# Recognizing a strand edge on RusA

An exposed β-strand offers a partner a row of backbone amides and carbonyls, but these groups are much the same on every strand. A binder must pair with them while using its side chains to distinguish one edge from another. That was the problem posed by the crossover junction endodeoxyribonuclease RusA from Bifidobacterium.

Target sequence: MEQPSEFTLCLPGDPVPKGRPRVYNGHAMTPKRTVRAEERLFAEFRLKYPQAKPYQCPVRLEAEFWMSHRGRPDLDNLLKLVLDSLNGVAYVDDAQVVESHAAKRMPDLWVYGAKGKYRKRKSGDPYTCCGHEYEPHLYIRIKPLPEWEPKERKQS

Starting minibinder, 72 residues: MYELKADIYKYKGKYFLLVQILDKETGNVLELWFYRGLEDEEEAERIYERFKERYEKEGNFEFKVYYHNFDN

In silico complex, binder last:
């Protein structure tokens, strides 16, 4: 039984960040939106890879966050949701992620209008990034690095 | 105007590199790269130099490097 040579996942729709836990009566509670996004990511992973086991070796994580707008959330919160959602799923522990690359892609402020002139993007326009159309989505790639070794100086 | 920011960390005898691209007007981080298990500070610096060479050609980047030693 062979593991995939990598995991890839594409989730249509606006990427959702890891929301700040709320402290209520001394308890930290994860926002419902964050919980639902993590559950969706897990479900989509299991649909695509129903029999895969988490990688136990070092891995490289790539994440592309293709947004519907230019506002929040911050890249670090977007990445945190992905890292947390894949714990025990694509890898046993996120300490296995020894290389990562994350990018937040946002729609162009200016679009090329019908009269051959740039104008400010408005609601209803197709999403473009550097002039190329896209639909908002989250793209994830996890690649095992089984021959990766930590390189440490002998030091105190 | 953008900033390419490199943070080189030493923690528990291990070296890490975080490279970020920030939009200086908004403070937003647009892209990041993270490397663990680097051999030494020089390896981190070599990786950073590849980023600097790549983005210098754009003409609209500032470059900053910070060193953090958490072992002392």
């Amino acid at each position: 039984m062979e593991q995939p040579s990598e995991f890839t996942l594409c989730l249509p729709g606006d990427p959702v960040p890891k929301g700040r836990p709320r402290v209520y009566n001394g308890h930290a509670m994860t926002p419902k939106r964050t919980v639902r996004a993590e559950e969706r990511l897990f479900a989509e992973f299991r649909l695509k890879y129903p029999q895969a086991k988490p990688y136990q070796c070092p891995v490289r994580l790539e994440a592309e966050f293709w947004m519907s707008h230019r506002g929040r959330p911050d890249l670090d919160n977007l990445l945190k949701l992905v890292l947390d959602s894949l714990n025990g799923v694509a890898y046993v522990d996120d300490a296995q992620v020894v290389e990562s690359h994350a990018a937040k892609r946002m729609p162009d402020l200016w679009v090329y209008g019908a009269k051959g002139k740039y104008r400010k993007r408005k609601s209803g326009d197709p999403y473009t990034c550097c002039g190329h159309e896209y639909e908002p989505h989250l793209y994830i790639r996890i690649k095992p690095l089984p021959e990766w070794e930590p390189k440490e100086r002998k030091q105190s | 105007m953008y900033e390419l920011k490199a943070d080189i960390y030493k923690y528990k005898g291990k070296y890490f590199l975080l490279v970020q691209i920030l939009d200086k007007e908004t403070g937003n981080v647009l892209e990041l790269w993270f490397y663990r298990g680097l051999e030494d500070e020089e390896e981190a610096e070599r990786i950073y130099e590849r980023f600097k060479e790549r983005y210098e050609k754009e003409g609209n980047f500032e470059f900053k490097v910070y060193y953090h030693n958490f072992d002392n």

All structures and effects on binding described here were computed rather than measured, and may be mistaken.

In the starting model, the binder's third strand lay alongside a target strand. Binder Leu30, Leu32, Phe34 and Arg36 formed backbone hydrogen bonds with target Lys104, Ala102, Ser100 and Val98, respectively, and the following binder loop met the target's C-terminal tail. A script chose the substitutions, and each design was made from, and compared with, the best one so far, called the template.

## The third strand and its adjoining loop

The first design, Glu31Met/Phe34Tyr/Arg36Asn, greatly decreased predicted affinity. In the template, binder Glu31 formed a salt bridge with target Arg105 and a hydrogen bond with His101, while binder Arg36 reached the backbone of target Ala95. Methionine lacks the charge and asparagine the reach, but the variant could not be placed reliably, and no substitution could be blamed alone.

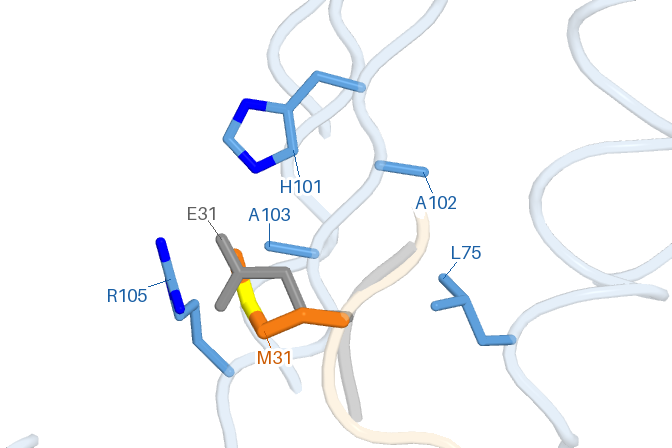
Glu31Met is overlaid on the template's pose near target His101, Ala103 and Arg105, with the old side chain gray, the new one orange and target residues blue. Throughout, dashed lines are the polar contacts of just the one model drawn; only those that persist from model to model count as bonds in the text.

Arg36Val alone also caused a large decrease in predicted affinity. At the start of the loop, arginine had rested against target Val98 while donating a hydrogen bond to the Ala95 backbone. Short, branched valine has no side-chain donor, which may explain why no convincing complex emerged.

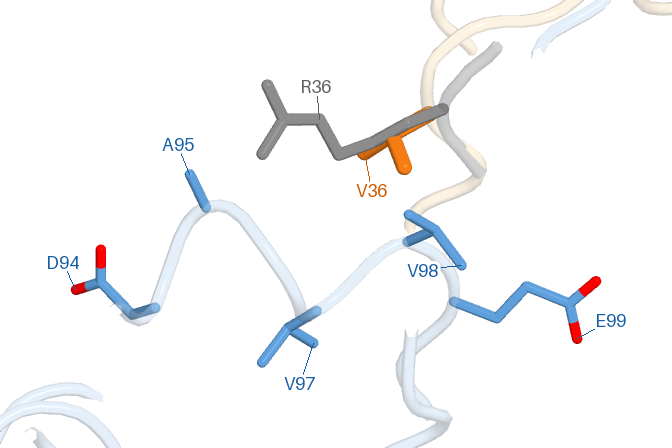
Arg36Val is overlaid on the template's pose beside target Ala95, Val97 and Val98.

With Lys14Arg/Glu39Asp, predicted affinity was essentially unchanged, and the template was retained. Binder residue 14, on the second strand, only grazed the target's tail as either lysine or arginine. Asp39 kept the loop's contact with target Lys151 but lost a backbone hydrogen bond to Arg153. Both substitutions preserved charge, and together they appeared to be tolerated.

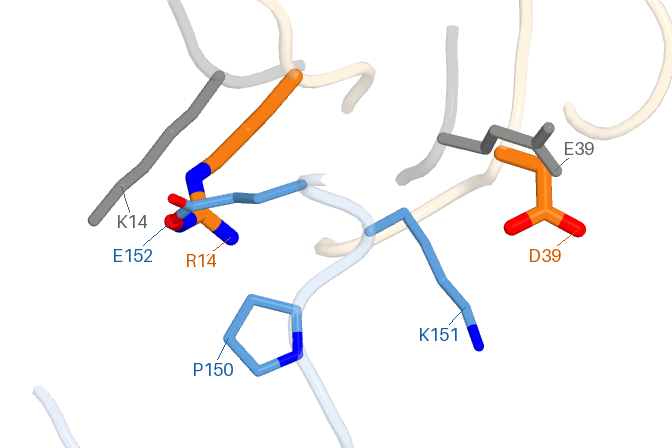
Lys14Arg and Glu39Asp are shown with target Pro150, Lys151 and Glu152.

Predicted affinity decreased with Leu38Tyr. This loop leucine had made only glancing contact with target Lys151, and the variant's placement was uncertain, so the contacts did not explain the loss.

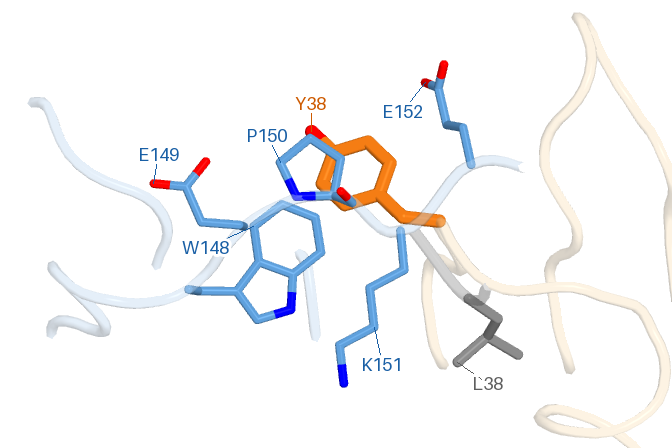
Leu38Tyr is superimposed on the template's pose near target Trp148, Pro150 and Lys151.

Glu31Gly/Arg36Glu brought a steep decrease in predicted affinity. Glycine removed the side chain that had engaged target His101 and Arg105, while glutamate put a negative charge where arginine had bonded to the target backbone, near Asp94. Either could have contributed, though there was no dependable model of the complex to inspect.

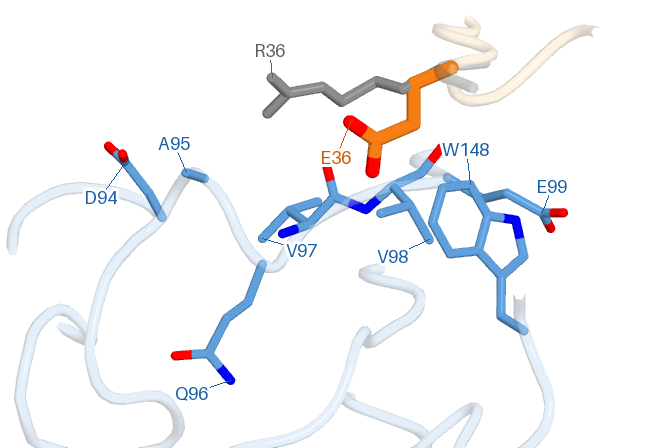
Arg36Glu is overlaid on the template's pose near target Asp94, Ala95 and Val98.

For Lys10Leu/Leu30Gln/Gly37Glu, predicted affinity again decreased sharply, leaving no well-defined binding mode. Binder Lys10, on the first strand, had no persistent target contact, whereas Leu30 and Gly37 had bonded through their backbones to target Lys104 and Lys151. The new residues could in principle do the same, so the cause was unclear, although a disturbed fold or loop was possible.

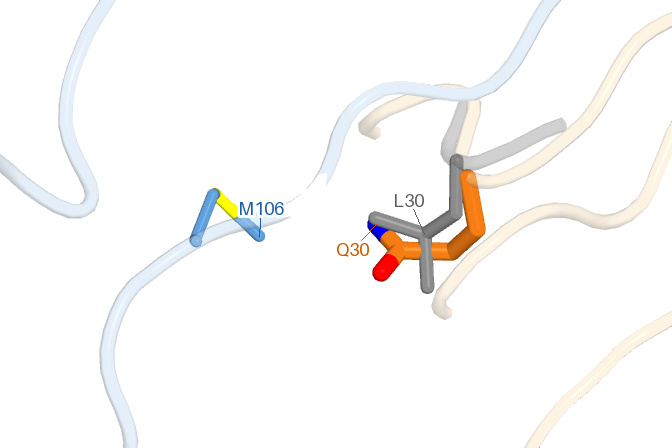
Leu30Gln is superimposed on the template's pose beside target Met106.

Arg36Lys increased predicted affinity and became the template. Lysine preserved the backbone pairing and packing with target Val98, added contact with Val97, and donated its side-chain hydrogen bond to the backbone of Val97 instead of Ala95. Taken with the valine, asparagine and glutamate designs, this suggested that the site suited a long, positively charged donor, with lysine fitting better than arginine.

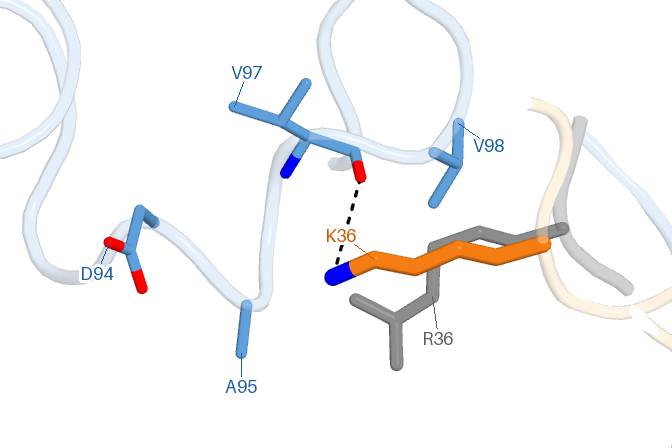
Arg36Lys is shown with target Asp94, Ala95, Val97 and Val98.

## Around target Arg105 and the C-terminal tail

On the Lys36 template, Glu31Arg/Leu32Phe/Gly37Pro greatly decreased predicted affinity. Arginine reversed the charge facing target Arg105, phenylalanine enlarged a side chain that had nestled against target Leu75 and Leu79, and proline constrained the loop beside the tail. Each was a plausible liability, but they were not separated, and the binder found no reliable position.

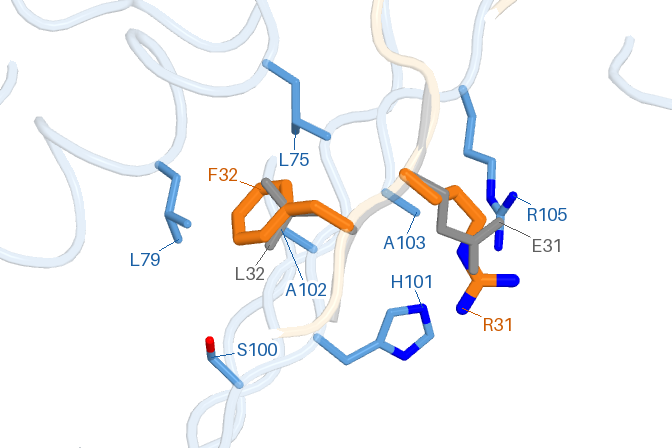
Glu31Arg and Leu32Phe are overlaid on the template's pose near target Leu75, Leu79, His101 and Arg105.

Glu43Pro, in the binder's first helix, decreased predicted affinity. Proline made fuller contact with target Lys151 than glutamate had, and binder Glu39 gained a backbone hydrogen bond to the same residue. These gains did not account for the result. Proline may have strained the helix, or removing a negative charge near the lysine may have been costly.

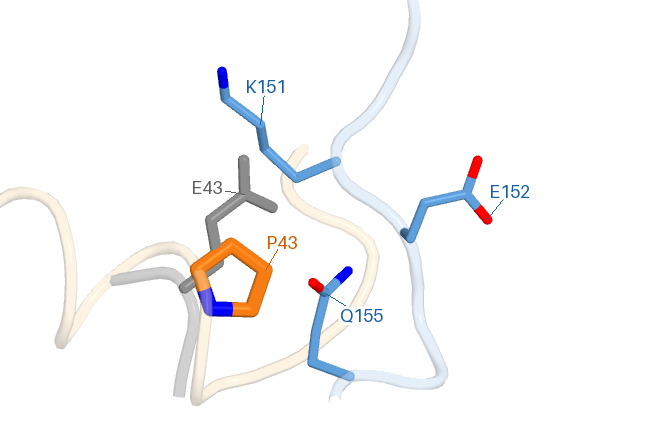
Glu43Pro is shown beside target Lys151, Glu152 and Gln155.

A large decrease in predicted affinity followed Gly37Leu/Glu39Lys. In this template both loop residues only skimmed the target, Gly37 near Trp148, Pro150 and Lys151, and Glu39 near Glu152 and Arg153. Lost flexibility or repulsion from the tail's basic residues might have been responsible, but the variant's geometry was too uncertain to say.

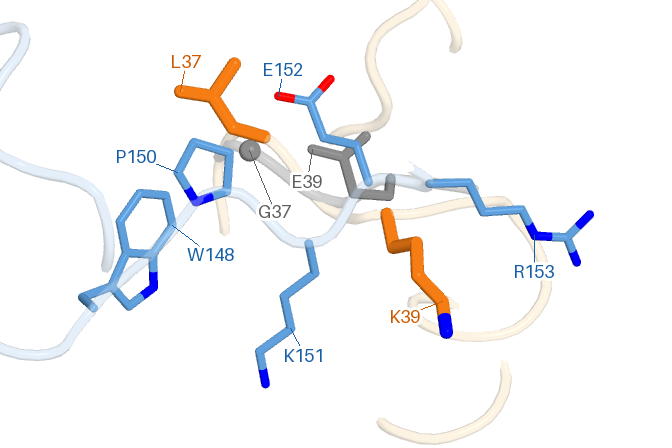
Gly37Leu and Glu39Lys are shown with target Trp148, Lys151 and Arg153.

The single substitution Glu31Gln sharply decreased predicted affinity. Glutamine is about the size of glutamate and can still form hydrogen bonds, but it cannot make the salt bridge to target Arg105. That so small a change left no credible complex pointed to a need for the negative charge, consistent with every earlier replacement of Glu31.

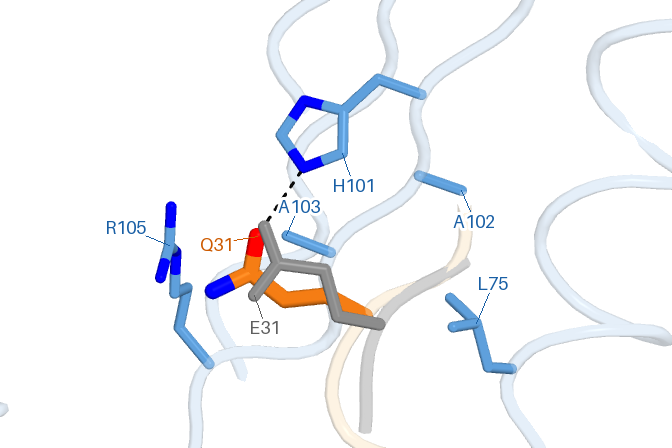
Glu31Gln is shown with target His101, Ala103 and Arg105.

Glu31Tyr/Tyr35Lys/Glu39Lys likewise produced a large decrease in predicted affinity. It removed the carboxylate facing target Arg105, replaced a ring that had lain against target Glu99, and reversed a charge beside the tail. The new contacts could not be established. Losing Glu31 might have been sufficient, so little could be inferred about either lysine.

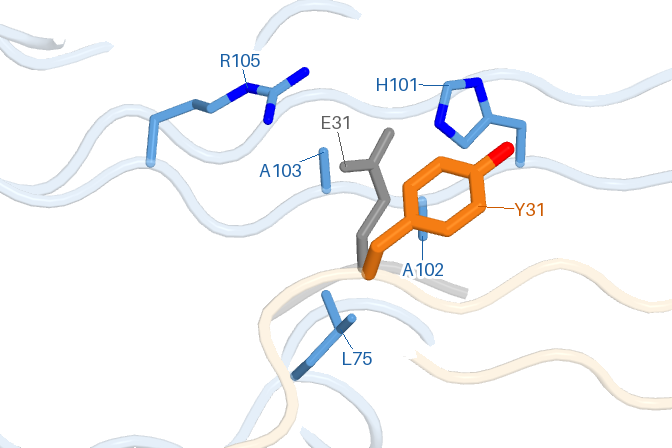
Glu31Tyr is superimposed on the template's pose near target His101, Ala103 and Arg105.

## Side chains along and beside the strand pair

Predicted affinity increased greatly with Phe34Thr/Gly37Tyr, and this design became the template. Binder Phe34 had engaged target Ser100 only through its backbone, whereas threonine also used its hydroxyl to bond with the serine's backbone and side chain. Binder Tyr37 laid its ring against target Val98 and Trp148, where glycine had offered little surface.

Either substitution, or both, could have produced the gain. It came even though binder Glu31 lost its packing with target His101, and binder Leu32 its contact with target Leu75 and Leu79.

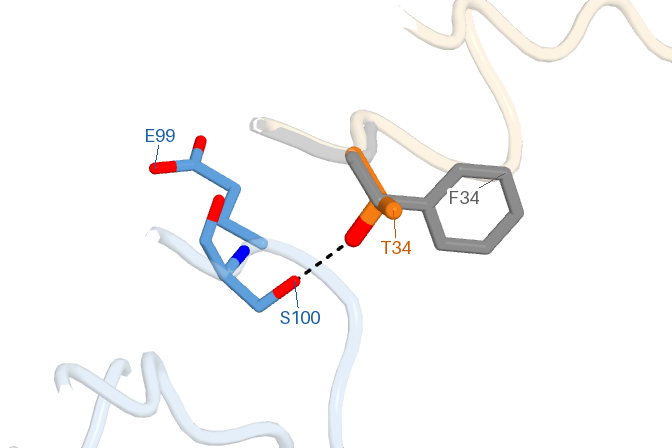
Phe34Thr is shown beside target Glu99 and Ser100.

From this template, Glu31Ala/Tyr37Thr decreased predicted affinity steeply. Alanine could not maintain the polar bonds to target His101 and Arg105, and threonine was probably too small to span target Val98 and Trp148. No trustworthy arrangement of the complex remained, as in the other designs lacking Glu31.

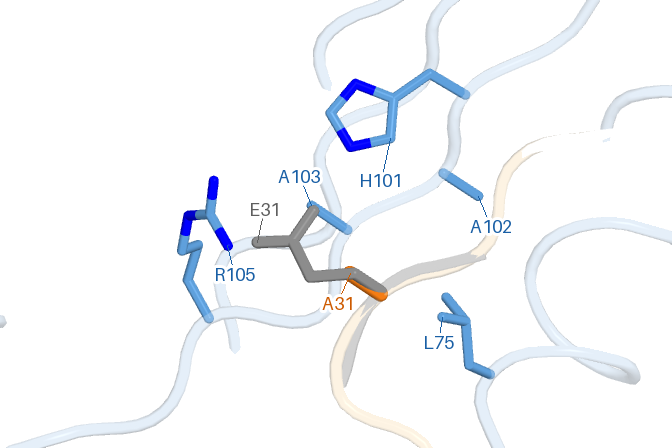
Glu31Ala is overlaid on the template's pose near target His101, Ala103 and Arg105.

Trp33Tyr/Tyr37Asn led to a decrease in predicted affinity. On the strand, Tyr33 retained tryptophan's contact with target His101 and added a hydrogen bond to it. In the loop, Asn37 lost target Trp148 and scarcely reached Val98, while binder Glu39 ceased to rest against target Lys151. The lost packing may have outweighed the added bond, though neither substitution was tested alone.

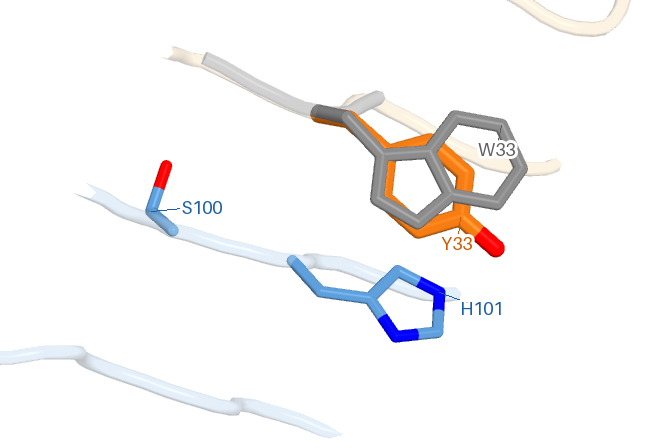
Trp33Tyr is shown with target Ser100 and His101.

Phe16Tyr/Asn28Glu/Leu32Met increased predicted affinity, and all three substitutions were kept. In the loop before the third strand, Asn28 had merely brushed target Arg70, whereas Glu28 formed a salt bridge with target Lys104 and lay against Met106. Binder Met32 kept the backbone pairing with target Ala102 and regained contact with Leu75 and Leu79, plausibly through its longer, flexible side chain. Binder residue 16, on the second strand, had no lasting target contact before or after. The contacts thus pointed to Glu28 and Met32 without establishing the share of either.

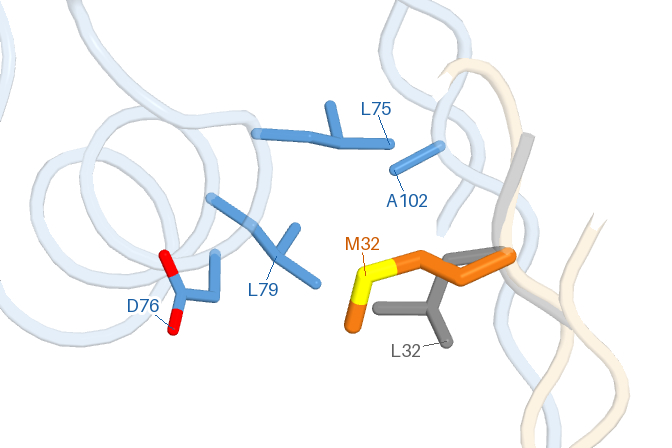
Leu32Met is shown with target Leu75, Asp76, Leu79 and Ala102.

## The interface as a whole

The best design overall carried Phe16Tyr/Asn28Glu/Leu32Met/Phe34Thr/Arg36Lys/Gly37Tyr. Its predicted affinity was far higher than that of the starting binder, and its interface was modelled with confidence.

Final sequence: MYELKADIYKYKGKYYLLVQILDKETGEVLEMWTYKYLEDEEEAERIYERFKERYEKEGNFEFKVYYHNFDN

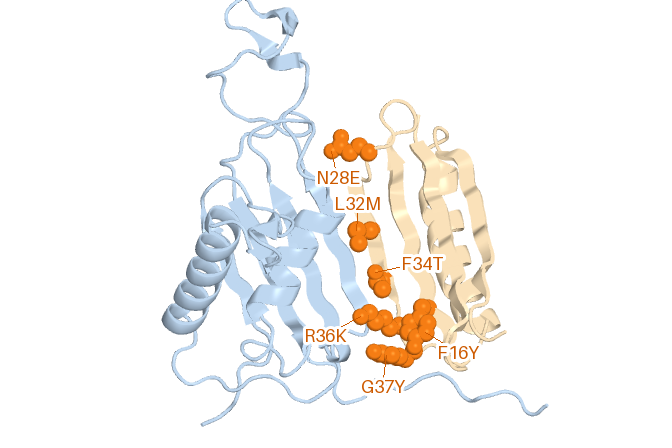
The final complex is shown with the target pale blue, the binder pale orange and side chains that differ from the start as orange spheres.

The predictions favored a binder that paired its backbone at positions 30, 32, 34 and 36 with target Lys104, Ala102, Ser100 and Val98. The clearest side-chain preferences, each supported by single substitutions, were for a negatively charged glutamate at 31, facing target Arg105 and His101, and a long, positively charged residue at 36, preferably lysine.

Evidence from combined substitutions favored a small hydroxyl-bearing residue at 34 opposite target Ser100, and a tyrosine at 37 against target Val98 and Trp148, which in the final model also bonded to the target's Ala95 backbone. It similarly supported a flexible hydrophobic residue at 32 for target Leu75 and Leu79, and an acid at 28 for target Lys104. Aromatic rings at 33 and 35 covered target His101 and Glu99, although their necessity was not isolated.

The predictions disfavored removing the charge at binder position 31, placing a short or acidic residue at 36, and introducing tyrosine at 38 or proline at 43. Lysine at 39 appeared only in designs with much lower predicted affinity, but always alongside other substitutions.